The target, a bacterial DUF2493 domain-containing protein: MRVAIVGSRDRKDREAVAAAVRALPSGTVVVSGGCDGPDIWAAETARECGLEVVEHLPDLTGCRRRHEYTEAYYARNRVVAADCDQMIAFVNQARKGGTEYTIKQALKAGKPVQIM

The starting design, a 93-residue minibinder: DDEEEEEAEEEDEEEEEVIQRVRRSGNPEAIRNLRRFLYQNALDFMDEMDPSREHREQFAHQYSRNFLEDAGVSEEEQREVMAELERRVEEHQ

This is the structural model for those sequences.
């Protein structure tokens, strides 16, 4: 089973992220976008638990203008949402940013999303 | 999406206008406007996309260097702008 752990860099509760990862069954693959905050904390904890981690990073090669960078990040978020069977998302209070985009992509694909 | 496409076109037009103002005159006001634009774009991107620290730095440097080169800014001014950008990005984090 592949579980995506995503979240806003505004989150400060590293232990909540770690607890969510430690609760995952053995053999779970943790899918991460590599962002500061929950993404990295989840990857670190998953590795400590012996879980496989798959990180999807944006490809910024050749980007020049702002919109090309924006699309590279959105494309990465679409890959994260497509690569998982379910998602745990650590949202910010404003409910804004790339995490929300990724949640929407997972929901559109019919994948369960747990909001933290 | 249509909304994303419209925003991209507006961003390209704004970027090009900032570049052309510096190329036309190179006066201090045009350069100050370019600096303000670059710093604001870097901060807005960091807030909007939640990139990793490494990718924030890659974006800030790659985007800004290309933008400054397109505008024809001297290497000395490029160094000054990039140093200040680094400070602002660091303070924002």
């Amino acid at each position: 089973m592949r579980v995506a752990i995503v979240g806003s860099r505004d989150r400060k509760d590293r232990e909540a992220v770690a607890a969510a990862v430690r609760a995952l069954p053995s053999g779970t693959v943790v899918v991460s976008g590599g962002c500061d905050g929950p993404d990295i904390w989840a990857a670190e904890t998953a590795r400590e638990c012996g879980l496989e981690v798959v990180e999807h990073l944006p490809d910024l090669t050749g980007c020049r203008r702002r919109h090309e960078y924006t699309e590279a990040y959105y494309a990465r978020n679409r890959v994260v949402a497509a690569d998982c069977d379910q998602m745990i998302a650590f949202v910010n209070q404003a409910r804004k940013g790339g995490t929300e985009y990724t949640i929407k992509q997972a929901l559109k694909a019919g994948k369960p999303v747990q909001i933290m | 999406d249509d909304e994303e496409e419209e925003e991209a076109e507006e961003e390209d037009e704004e970027e090009e206008e900032v570049i052309q103002r510096v190329r036309r005159s190179g006066n201090p006001e045009a350069i100050r406007n370019l600096r303000r634009f670059l710093y604001q774009n870097a901060l807005d991107f960091m807030d909007e996309m939640d990139p990793s620290r490494e990718h924030r730095e890659q974006f800030a440097h790659q985007y800004s260097r290309n933008f400054l080169e397109d505008a024809g800014v001297s290497e000395e001014e490029q160094r000054e702008v990039m140093a200040e950008l680094e400070r602002r990005v660091e303070e924002h984090q």

The site centred on a target helix bearing R66, H67, Y69, Y73 and Y74, with R9, R64 and R65 in nearby loops. Binder helices 2 and 3 covered the tyrosines with F45, M49, F59 and Y63, while acidic residues from helices 1, 2 and 3 paired with the arginines. All structures and outcomes here were computed rather than measured, with each change judged from its predicted interface.

Round 1 combined the substitutions E4L and H55Q, and the design ranked higher, becoming the current lead. In helix 1, leucine settled against target Y74, which glutamate had only grazed. In helix 3, glutamine kept histidine's contact with target P58, gave up L57 and hydrogen-bonded to Y73. Either could have helped, since tyrosine offers both a nonpolar ring and a polar hydroxyl.

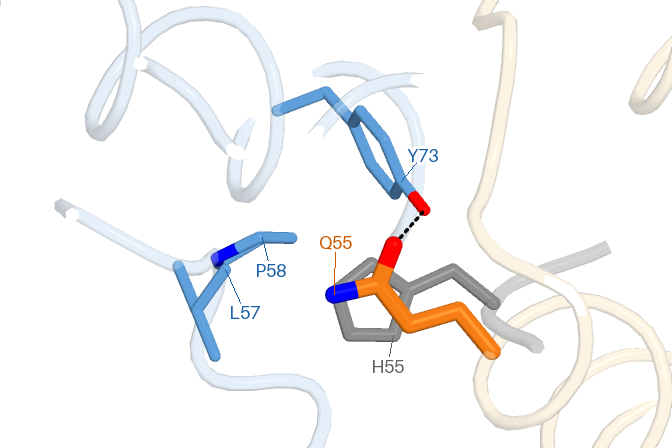
H55Q beside target L57, P58 and Y73, with the old side chain gray, the new one orange and target residues blue. In every panel, a dashed line is a polar contact in that particular model; the text follows the consensus of the predictions, so the two can differ.

Round 2 tried I19T and D50E, which left the ranking about level and were not kept. Binder position 19 stayed at the fringe of target R65. In the loop after helix 2, the longer glutamate traded a salt bridge to target R9 and a backbone bond to D36 for hydrogen bonds to target S8 and the R9 backbone, perhaps an even exchange despite approaching the acidic D10.

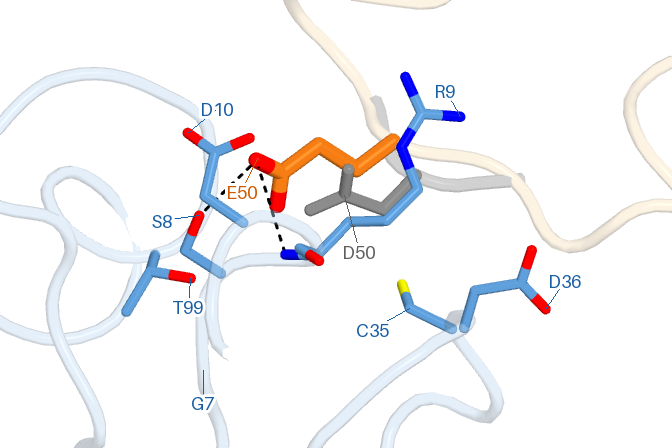
D50E with target S8, R9, D10 and D36.

With E11N, E15H and M49L, round 3 came out behind in the prediction. Binder N11 gained closer contact with target R66, but binder positions 15 and 70 both lost salt bridges to R65. In helix 2, leucine touched the same target residues as methionine: T70, Y73 and Y74. Lost charge pairing or a poorer fit of the branched leucine might have been responsible.

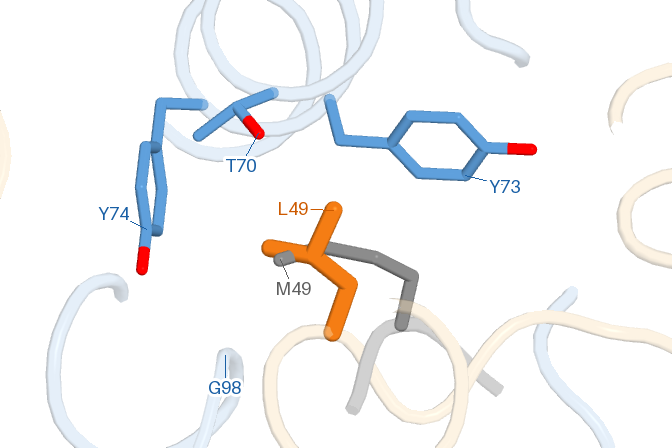
M49L with target T70, Y73 and Y74.

Round 4 brought E15H together with M46F and Q58L, and the modelled interface improved. All three were carried forward. Histidine again gave up the salt bridge to target R65, position 46 lost its backbone bond to target R9, and binder E11 and F45 gained contact with target R66. Leucine in helix 3 plausibly suited the nonpolar target L60 better than glutamine had. Since E15H was tolerated here, suspicion for round 3 shifted toward E11N or M49L.

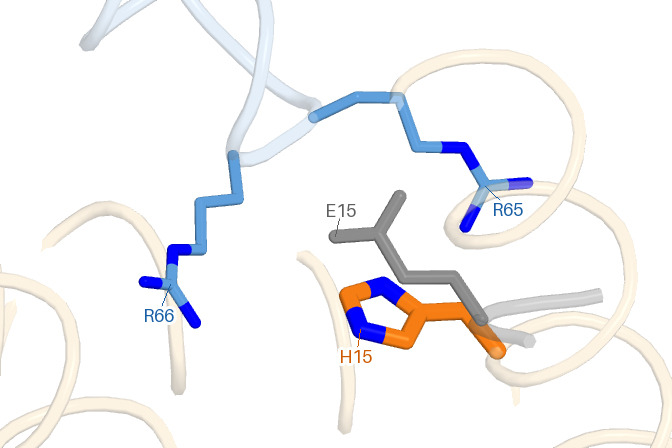
E15H with target R65 and R66.

F46H and F59V, in round 5, ranked far worse. Histidine restored the backbone bond to target R9, and valine touched target Y73 as well as Y69. However, binder M49 lost target T70, and binder D50 and Q55 lost their hydrogen bonds to target D36 and Y73. Removing the large ring from helix 3 may have shifted the surrounding interface.

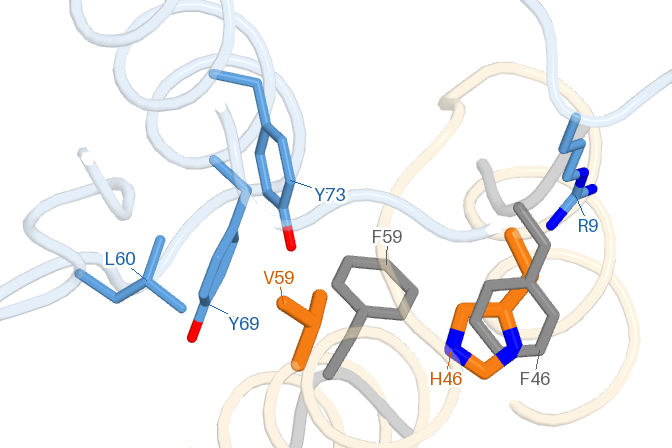
F59V and F46H with target R9, L60, Y69 and Y73.

Round 6 tested A8V and N66M, with no real change in rank, so the current lead stood. The new side chains lay against target H67 and R64, respectively, as the old ones had. Target R66 switched its salt bridge from binder E48 to D44, possibly offsetting a loss with a gain.

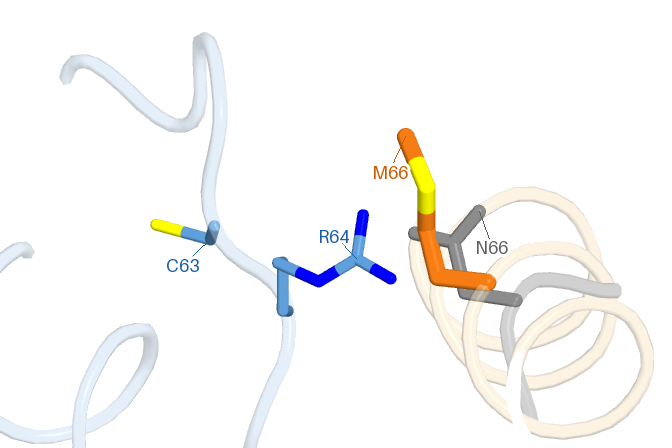
N66M with target C63 and R64.

L4M and N41R ranked about the same as the current lead in round 7 and were set aside. Methionine preserved the nonpolar contact with target Y74. In helix 2, arginine lost asparagine's hydrogen bond to target R66 and lay alongside it instead, where packing may have compensated for the like charges.

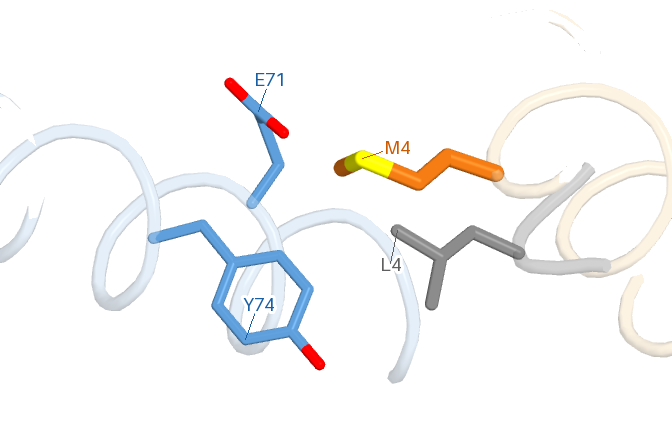
L4M with target E71 and Y74.

Round 8 introduced E11T and S52A; the prediction held steady, and neither was retained. Threonine still touched target R66 but lacked glutamate's hydrogen bond to the H67 backbone. Binder loop position 52 only skimmed the target around G34 and D36 with either residue, suggesting that little depended on its hydroxyl.

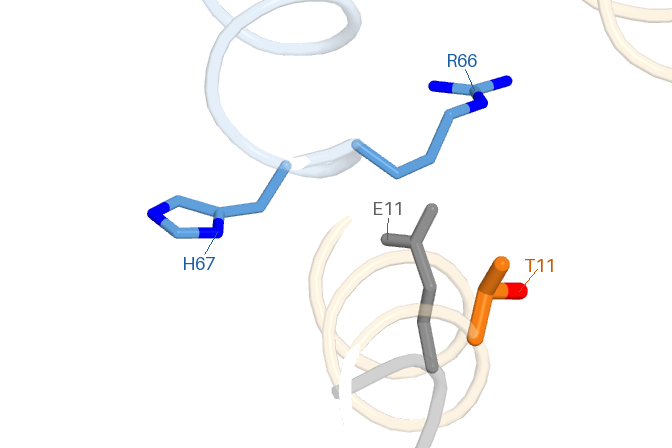
E11T with target R66 and H67.

In round 9, with E16M and N66L, the modelled interface deteriorated. Methionine in helix 1 could not keep the salt bridge to target R65, and binder F45 lost contact with target R66. Leucine rested against target R64 as asparagine had. The missing charge was a plausible cause, though its effect could not be separated from the leucine's.

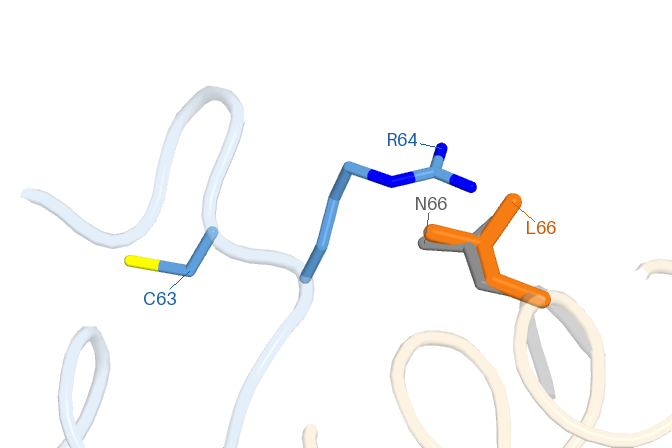
N66L with target C63 and R64.

Round 10 placed Q55V and Y63E in helix 3 and ranked lower. Valine touched target L60 and Y73 but could not hydrogen-bond to the tyrosine. Binder Y63 had spanned target R64, R65, R66 and Y69, whereas glutamate reached only R65 and Y69 and formed no salt bridge. Even among arginines, a broad ring seemed more useful here than a negative charge.

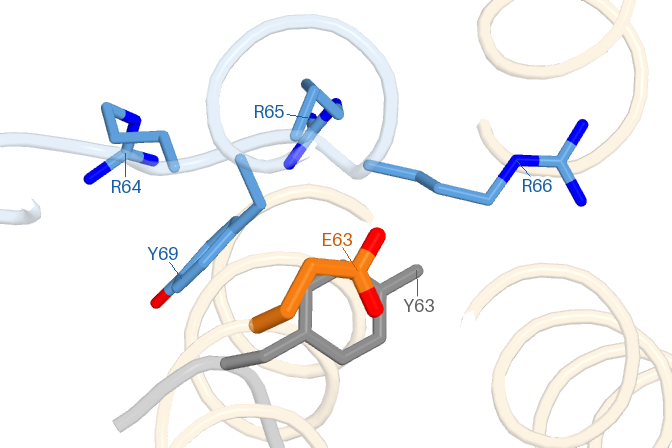
Y63E with target R64, R65, R66 and Y69.

M49T, Q55W and F59L came out far behind in round 11. The original residues had together covered target P58, Y69, T70, Y73 and Y74. The altered binder could not be placed reliably, so its contacts were unknown. Shrinking two nonpolar side chains while adding a bulky tryptophan may have spoiled the fit around the tyrosines.

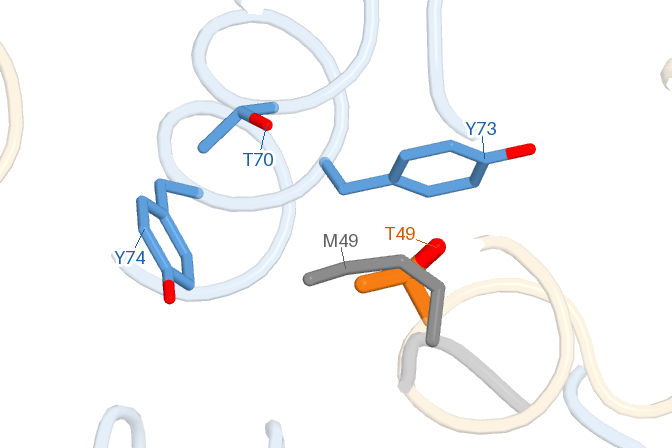
M49T with target T70, Y73 and Y74.

Round 12 made the substitutions E48D, E54R and Q55N and ranked far lower, with a binding arrangement too uncertain to interpret. Binder E54 had had no consistent partner, but E48 had paired with target R66 and Q55 with target Y73. Aspartate and asparagine keep the same chemistry while being one carbon shorter, so lost reach was one possible explanation, and the charge reversal another.

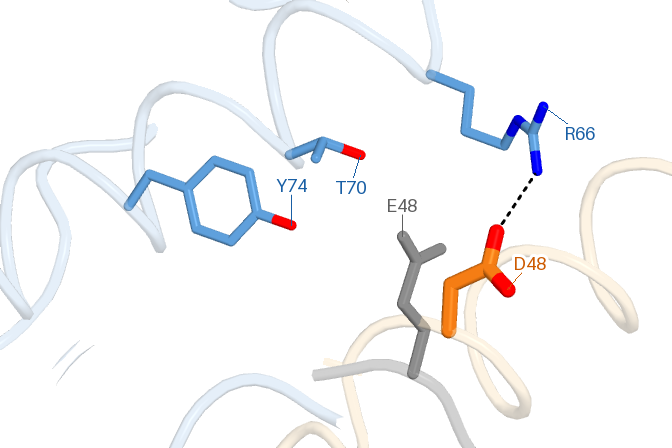
E48D with target R66, T70 and Y74.

In round 13, A8S and N66A came out ahead and joined the current lead. Both positions kept their target partners, H67 and R64. Elsewhere, binder D44 and D70 gained salt bridges to target R66 and R65, respectively, while binder E16 lost its bridge to R65. A small residue at binder position 66 may have let the neighbouring arginines settle differently, although serine's share was unknown.

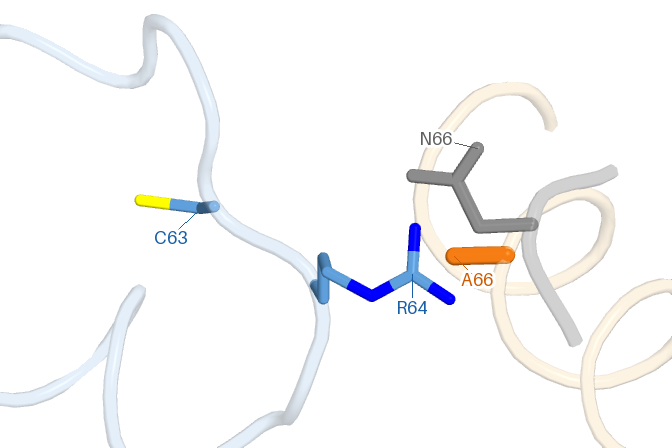
N66A with target C63 and R64.

Round 14 combined L4Q, E11V and D50Y, and it ranked worse. Glutamine added a hydrogen bond to target Y74, and tyrosine one to the backbone of target K96. However, the salt bridges from binder E11 to target R66 and from binder D50 to target R9 disappeared. The new bonds apparently did not make up for removing both acids.

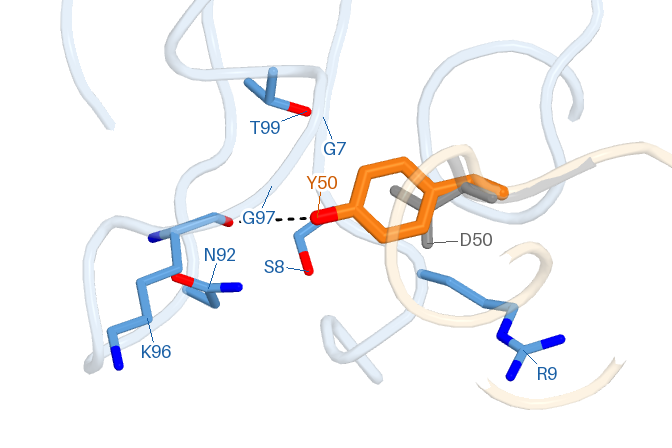
D50Y with target S8, R9 and K96.

With L58R and F59M in round 15, the design fell behind the current lead. Arginine put a charged side chain against the nonpolar target L60, while methionine spread beyond target Y69 to L60 and Y73. Binder F45 lost target Y73, and binder D44 and E48 lost their salt bridges to target R66. Touching more neighbours evidently did not guarantee a better fit.

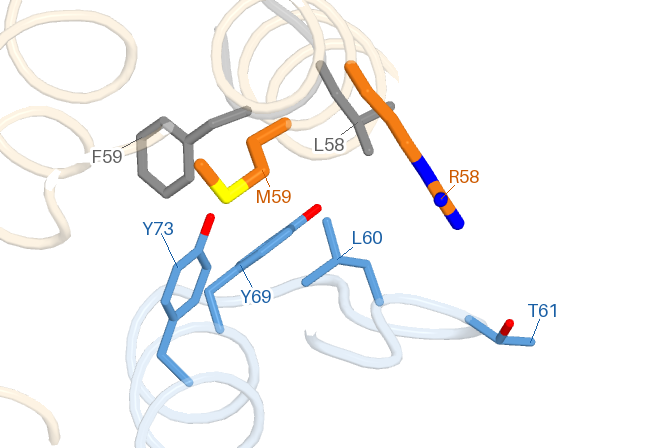
F59M and L58R with target L60, Y69 and Y73.

Round 16 tried S8L and D50G, and the modelled interface deteriorated. Leucine extended from target H67 to T70. Glycine kept the backbone bond to target D36 but had no side chain for target S8 and R9, and binder E48 lost its backbone bond to target G98. The missing acid, a looser loop or the leucine's bulk could each have contributed.

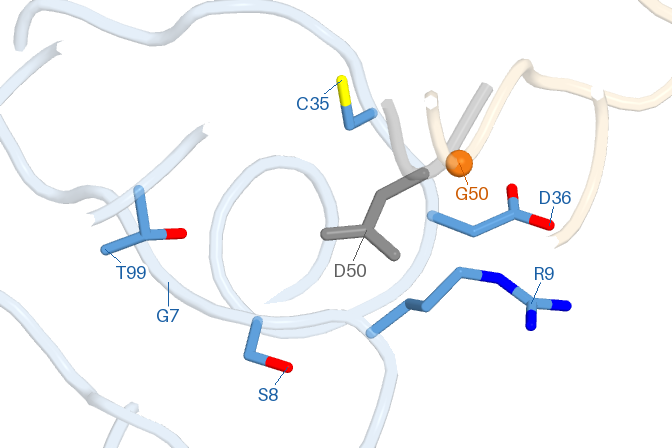
D50G with target S8, R9 and D36.

D12A and M49I ranked far lower in round 17. Alanine removed a hydrogen bond from helix 1 to target H67. Isoleucine still met target T70, Y73 and Y74, but its binder neighbours E48 and D50 lost their bonds to target R66 and D36. Branching close to the backbone may have displaced the end of helix 2, though D12A could also have mattered.

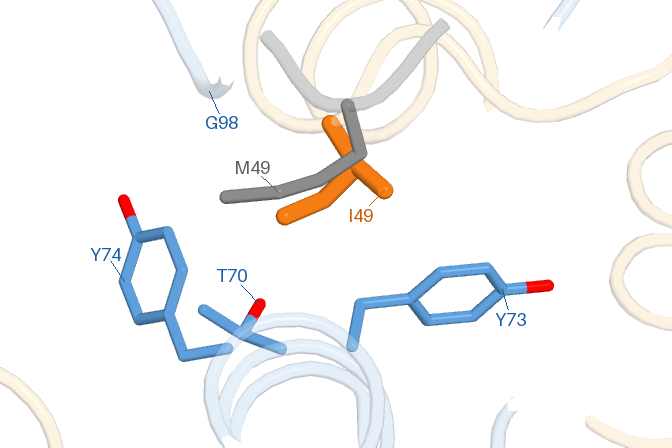
M49I with target T70, Y73 and Y74.

The best design overall came from round 13 and carried E4L, A8S, E15H, M46F, H55Q, Q58L and N66A. It ranked far higher than the start, and its interface was predicted with confidence.

Its sequence: DDELEEESEEEDEEHEEVIQRVRRSGNPEAIRNLRRFLYQNALDFFDEMDPSREQRELFAHQYSRAFLEDAGVSEEEQREVMAELERRVEEHQ

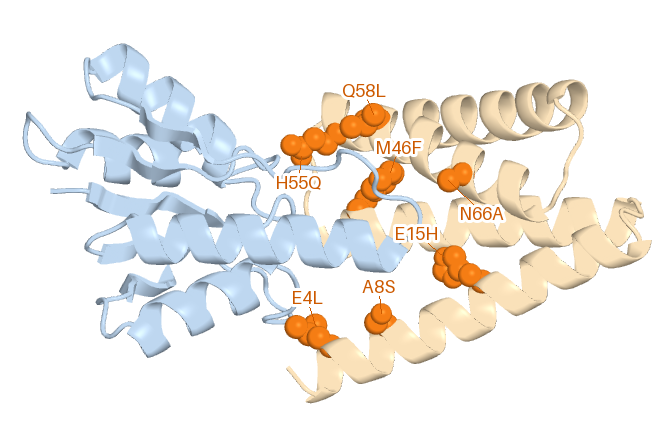
The final complex, with the target pale blue, the binder pale orange and side chains that differ from the start as orange spheres.

Because substitutions always came in groups, the preferences at single positions remained inferences. Over target Y69, Y73 and Y74, the predictions favored a nonpolar core of aromatic binder residues F45, F59 and Y63 and the unbranched M49, with Q55 long enough to hydrogen-bond to target Y73. At the edges, they favored nonpolar residues at binder positions 4 and 58, facing target Y74 and L60, and small ones at 8 and 66.

Around that core, the favored design met arginines with acids: binder E11, D44 and E48 for target R66, binder D47 and D50 for target R9, and binder D70 for target R64 and R65. Binder D12 and Q62 added hydrogen bonds to target H67 and Y69. Not every acid was needed, as E15H and E11T showed. The changes to avoid, by these predictions, were branched residues at binder position 49, loss of the ring at 59 or 63, replacement of Q55 and removal of the acid at 50, with thinner evidence against shortening E48 or removing D12.